# Substitutions in a nanobody directed at a putative gamma-glutamylcyclotransferase

The nanobody covered a largely helical surface of a putative gamma-glutamylcyclotransferase, where nonpolar side chains lay beside acidic ones. All structures and binding outcomes described here came from computation, not experiment.

Target sequence: MENKNKLFIYGTLIDPEIQELVWGRKIKGTADILKGYKKSKIKIDGAIYPLIVLSKNGKVEGLVIKVTDDELKKIDKYETDSYKRIEVDLESRKSAWVYVKNY

Starting nanobody: QVQLVESGGGLVQAGGSLRLACIASGRLSNVLVMAWFRQAPGKEREFVAAIAWFVDKTYYGESVKGRFTISRDNAKNTVYLQMNRLKPEDTAVYFCAALRNPYGPITSPSGYGFWGQGTQVTVSS

Residues are numbered sequentially along each chain, not by an antibody scheme. Initially, the binder's CDR1 and CDR2 loops lay over target residues Leu21, Val22, Trp23, Lys77 and Tyr78, while CDR3 reached Asp15, Ile18 and Asp45. Each variant was compared with the parent sequence, meaning the best design up to that point.

## The helical face and its acidic margins

The first variant was F54L/Y103R/G113A. Binder Phe54 (CDR2) had rested on target Val22, Lys77 and Tyr78; in CDR3, Tyr103 had hydrogen-bonded to target Asp15 and Gly113 had no lasting contact. Predicted binding went up, and the variant became the parent sequence. Leu54 kept Val22 and Lys77, while Arg103 and Ala113 found no stable partner, so the contacts did not explain the gain.

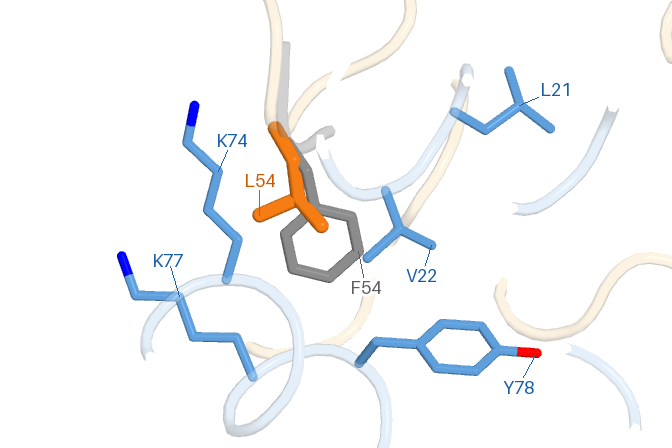
F54L near target Val22, Lys77 and Tyr78, with the old side chain gray, the new one orange and target residues blue. These views use one predicted model apiece and draw its polar contacts as dashes; the text follows the consensus of the predictions, so the two can differ.

I106R replaced a CDR3 isoleucine that grazed target Leu21. Owing to this substitution, the modelled complex weakened. No reliable pose emerged; a long, charged side chain may have been unsuitable beside the leucine.

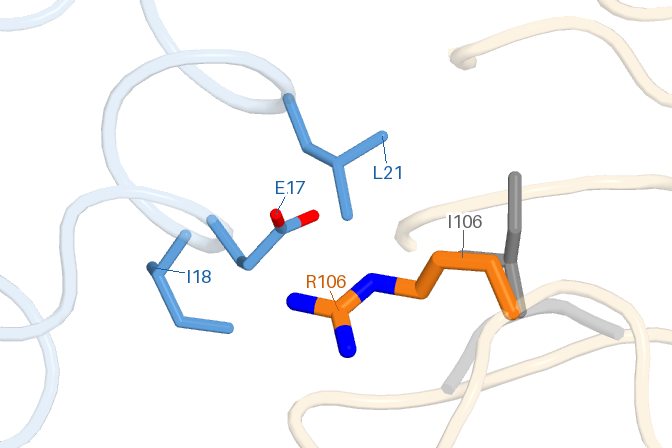
I106R with target Glu17, Ile18 and Leu21.

V33T/R100E altered binder Val33 (CDR1), which lay against target Leu21, and Arg100 (CDR3), which brushed target Asp45. Introduced into the parent sequence, the pair produced a predicted loss in binding. The pose was uncertain, and either a hydroxyl beside leucine or an acid beside aspartate could have been responsible.

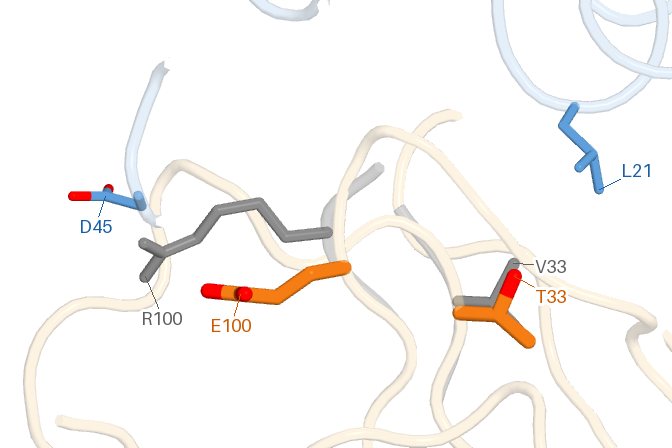
V33T/R100E with target Leu21 and Asp45.

N30D/R103W changed binder Asn30 (CDR1), lightly touching target Asp45 and Thr80, and the unengaged Arg103. Predicted binding fell sharply. No dependable pose was obtained, though making the binder more negative near an acidic surface was a plausible cause.

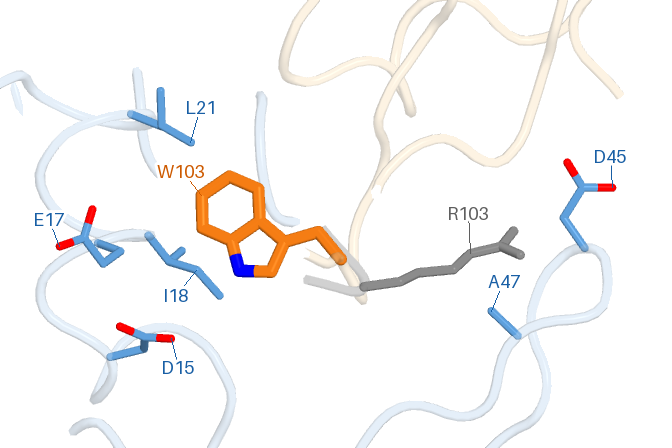
R103W with target Asp15, Glu17, Ile18 and Asp45.

In A52G/L54R/P102L, binder Ala52 (CDR2) had skimmed target Leu21, Leu54 had covered Val22 and Lys77, and Pro102 (CDR3) had met Ile18. With these substitutions, the modelled complex weakened greatly and could not be placed reliably. Arginine may have been repelled by Lys77, but the three effects were inseparable.

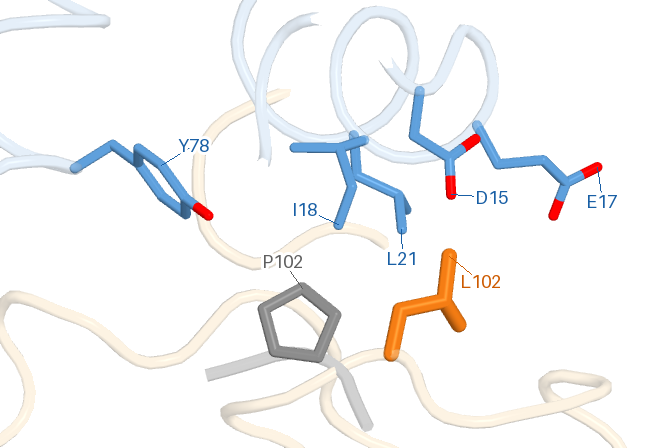
P102L with target Ile18, Leu21 and Tyr78.

## CDR3 and the surface around target Tyr49 and Tyr78

L99A/N101R replaced binder Leu99, which had no persistent contact, and Asn101, at the edge of target Tyr49. The pair produced a large predicted gain in binding and was carried forward. Arg101 lay against target Tyr49, Tyr78 and Tyr83, hydrogen-bonded to Tyr49 and the Tyr78 backbone, and formed a salt bridge with Glu79. Arginine's long stem and flat, cationic tip probably suited this mix of aromatic rings and an acid, although L99A may also have contributed.

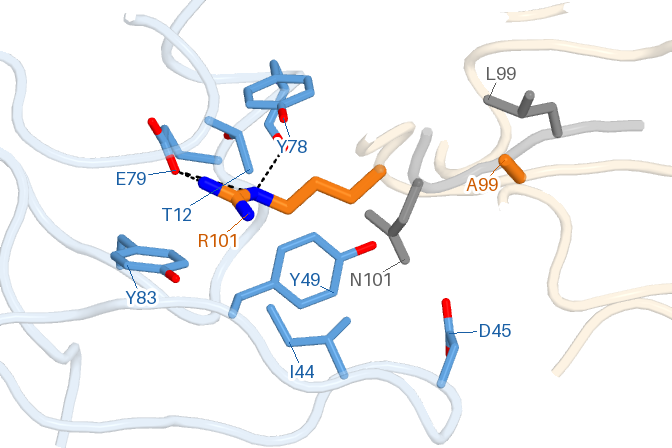
L99A/N101R with target Tyr49, Tyr78, Glu79 and Tyr83.

L32V/Y59F/P102K changed binder Leu32 (CDR1), against target Tyr78; Tyr59 (CDR2), against Leu21; and Pro102, which touched both and made a backbone hydrogen bond to Tyr78. Predicted binding went down. Val32 reached Leu21 and Tyr78, but Phe59 only grazed Glu20, and Lys102 met Ile18 and Leu21 without the hydrogen bond. A charge among nonpolar residues was one possible cost.

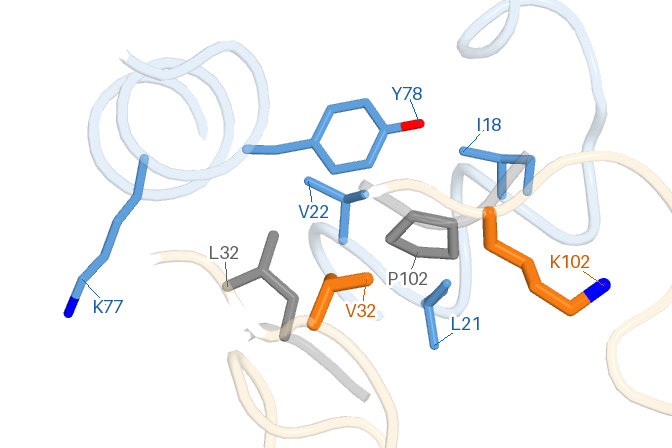
L32V/P102K with target Ile18, Leu21 and Tyr78.

R100Q removed a binder arginine that by then formed a salt bridge with target Asp45. Owing to this single change, the modelled complex weakened markedly. Gln100 scarcely reached Asp45, and binder Arg101 lost target Tyr83. Together with the earlier glutamate variant, this suggested that position 100 needed positive charge.

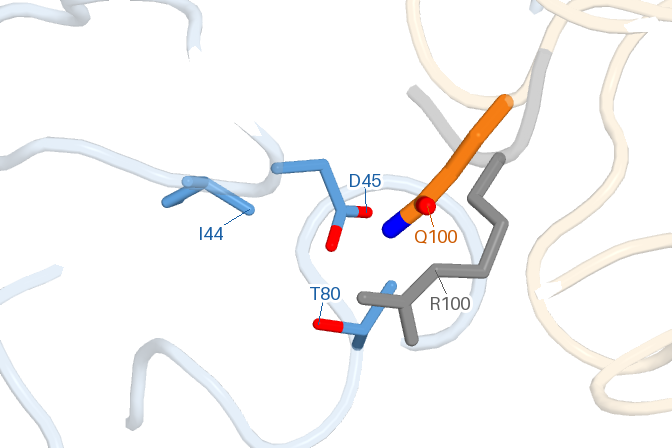
R100Q with target Ile44, Asp45 and Thr80.

## CDR2 and the ends of CDR3

L54G/V55I altered binder Leu54, spanning target Val22, Lys74 and Lys77, and Val55, against Leu21 and Trp23. In the parent sequence, they produced a large predicted loss in binding. Gly54 held no contact, and Ile55 traded Trp23 for Gly24. Losing the leucine's nonpolar surface probably mattered, though the larger residue at 55 may have too.

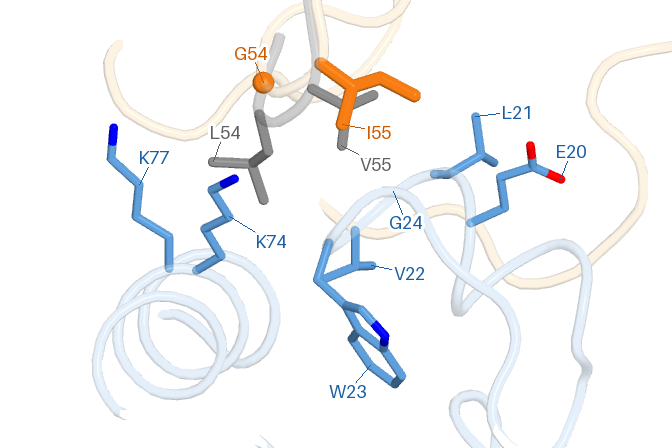
L54G/V55I with target Leu21, Val22, Trp23 and Lys77.

F114D replaced a CDR3 phenylalanine lying against target Asp45. Predicted binding declined. Asp114 made no lasting contact, plausibly because it lacked the ring's surface and shared the charge of Asp45.

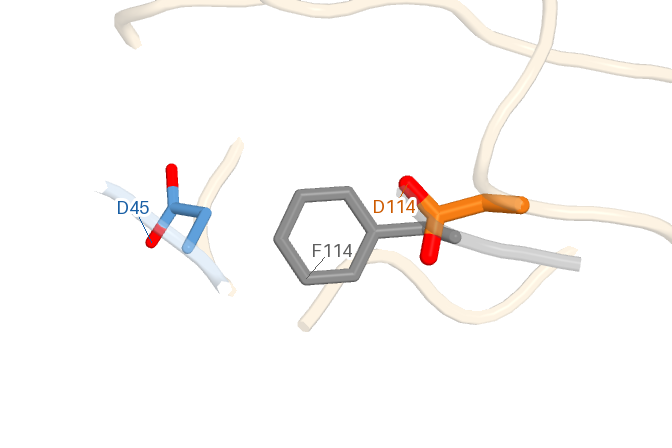
F114D with target Asp45.

V55D/G104T changed binder Val55, still on target Leu21 and Trp23, and Gly104 (CDR3), just touching Ile18. As a result, the modelled complex weakened. Thr104 hydrogen-bonded to target Asp15 and met Glu17 and Ile18, but Asp55 disengaged and binder Leu54 left Val22 and Lys77. The new contacts apparently did not offset the disturbance of CDR2.

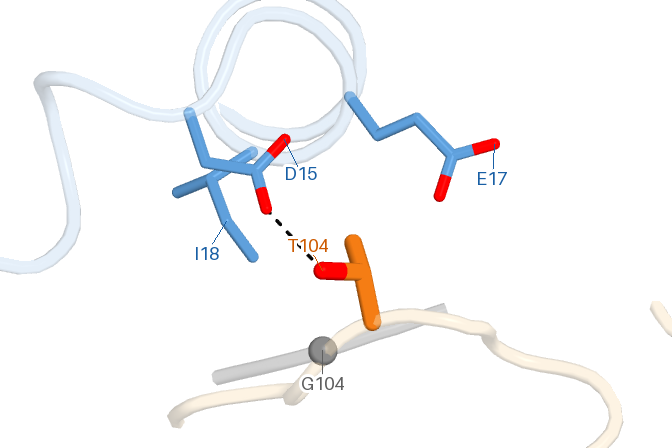
G104T with target Asp15, Glu17 and Ile18.

## The region around target Leu21 and Trp23

P102L, now alone, replaced the binder proline that contacted target Leu21 and Tyr78 and hydrogen-bonded to the latter. It produced a predicted gain in binding and entered the parent sequence. Leu102 only brushed Ile18 and Leu21, but binder Leu32 gained target Leu21 and Val22, and Asn30 gained Thr80. The benefit may have been indirect, through better seating of CDR1. Its earlier appearance with A52G and L54R showed how companion substitutions could mask a useful one.

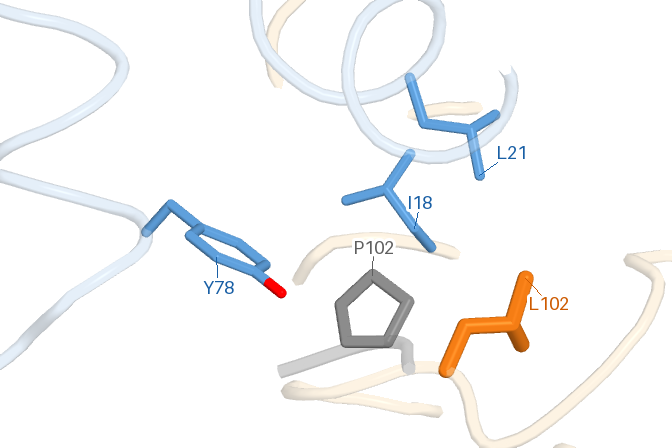
P102L with target Ile18, Leu21 and Tyr78.

V55R/I106V changed binder Val55, against target Trp23, and Ile106, marginally touching Leu21. Predicted binding dropped steeply. Yet Arg55 hydrogen-bonded to the target Glu20 backbone and lay along Leu21, Trp23 and Gly24, while Val106 met Leu21. Binder Leu32 lost Val22, but the contacts otherwise offered little explanation.

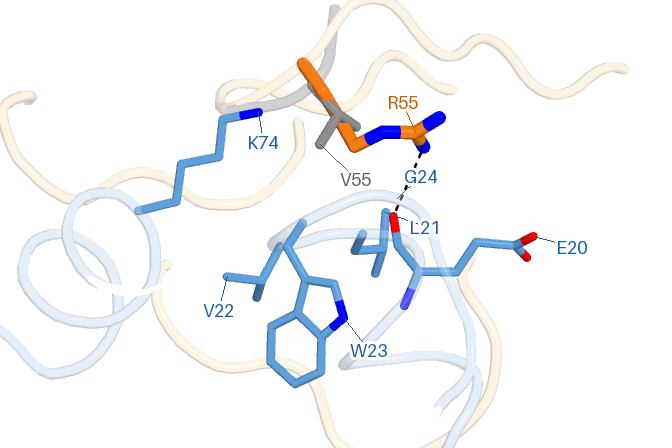
V55R with target Glu20, Leu21, Trp23 and Gly24.

V55K altered only the binder valine beside target Trp23. Owing to it, the modelled complex weakened greatly. Lys55 found no partner, binder Leu54 lost Val22 and Lys77, and binder Trp53 formed hydrogen bonds to the target backbone, indicating a shifted pose. Every replacement at 55 had fared worse, suggesting a preference for a compact nonpolar residue.

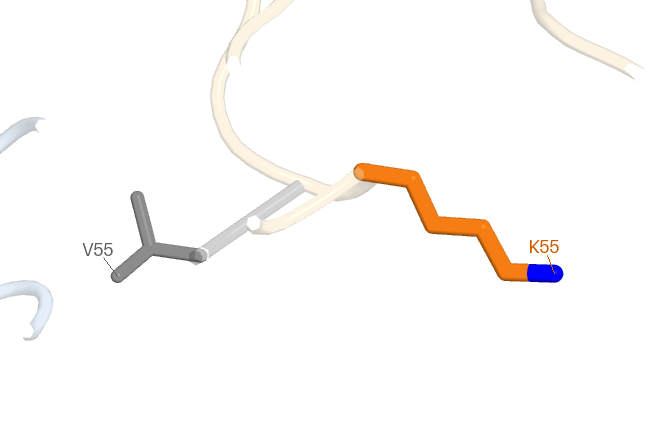
V55K, with the previous binder superimposed on the new pose and no target residue near enough to draw.

## Contacts with target Glu79, Tyr78 and Asp45

R101N restored asparagine where binder Arg101 had met target Ile44, Tyr49 and Tyr78 and paired with Glu79. The reversion produced a large predicted loss in binding. Asn101 merely grazed Thr12 and Tyr78, lacking both reach and charge. This isolated position 101 and supported arginine as the main source of the gain from L99A/N101R.

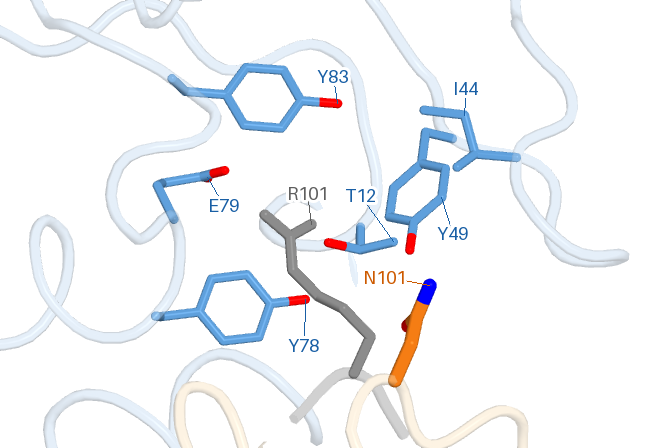
R101N with target Ile44, Tyr49, Tyr78 and Glu79.

L32V/Y59T shortened binder Leu32, which bridged target Leu21, Val22 and Tyr78, and Tyr59, which leaned on Leu21. Predicted binding went down substantially. Val32 retained only Tyr78, Thr59 disengaged, and binder Val33 also lost Leu21. Thinner coverage of this nonpolar patch was a likely cause, though neither substitution was tested alone.

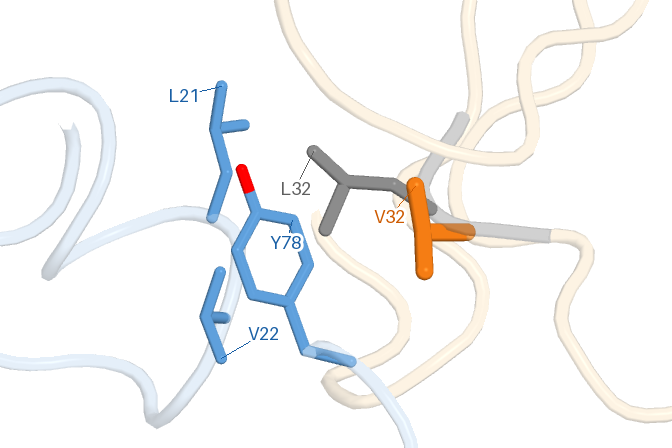
L32V with target Leu21, Val22 and Tyr78.

F114W enlarged the binder ring that rested on target Asp45. With this substitution, the modelled complex weakened considerably. Trp114 had no stable contact, and binder Asn30 lost target Thr80. As aspartate had also lost the contact, the site appeared to suit phenylalanine's size and neutrality, not aromatic character alone.

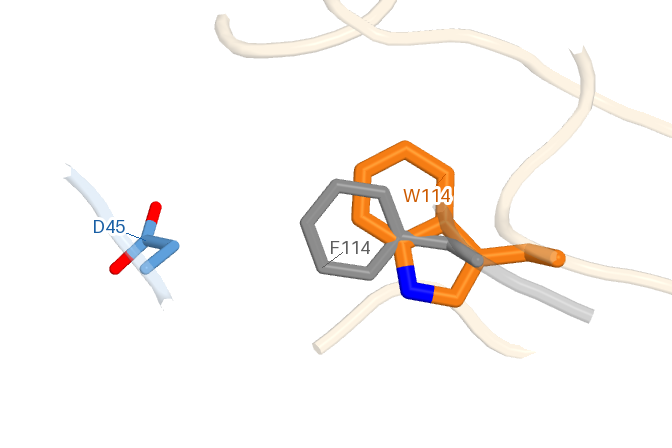
F114W with target Asp45.

## The final interface

The best design carried F54L/L99A/N101R/P102L/Y103R/G113A. It had a confidently modelled interface and was predicted to bind far better than the starting nanobody.

Final nanobody: QVQLVESGGGLVQAGGSLRLACIASGRLSNVLVMAWFRQAPGKEREFVAAIAWLVDKTYYGESVKGRFTISRDNAKNTVYLQMNRLKPEDTAVYFCAAARRLRGPITSPSGYAFWGQGTQVTVSS

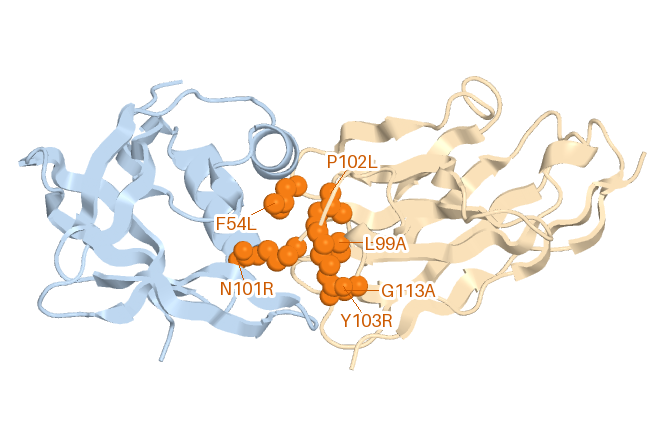
The final complex, with the target pale blue, the binder pale orange and side chains differing from the start as orange spheres.

The predictions favored two arginines in CDR3: Arg100 paired with target Asp45, and Arg101 lying against Ile44, Tyr49 and Tyr78 while pairing with Glu79. Phenylalanine was preferred at binder position 114, beside Asp45. Binder Arg103 and Ala113 also reached Asp45, but their individual value was not established.

Over target Leu21, Val22, Trp23 and Tyr78, the predictions favored nonpolar coverage from binder Leu32, Val33, Ala52, Leu54, Val55 and Tyr59, with leucine preferred to proline at 102. Among these contacts, only positions 55 and 102 were varied singly. The changes to avoid, on these predictions, were removing either arginine, placing acids near target Asp45, enlarging Phe114, shortening side chains over the nonpolar patch, and introducing charge at binder positions 54, 55 or 106.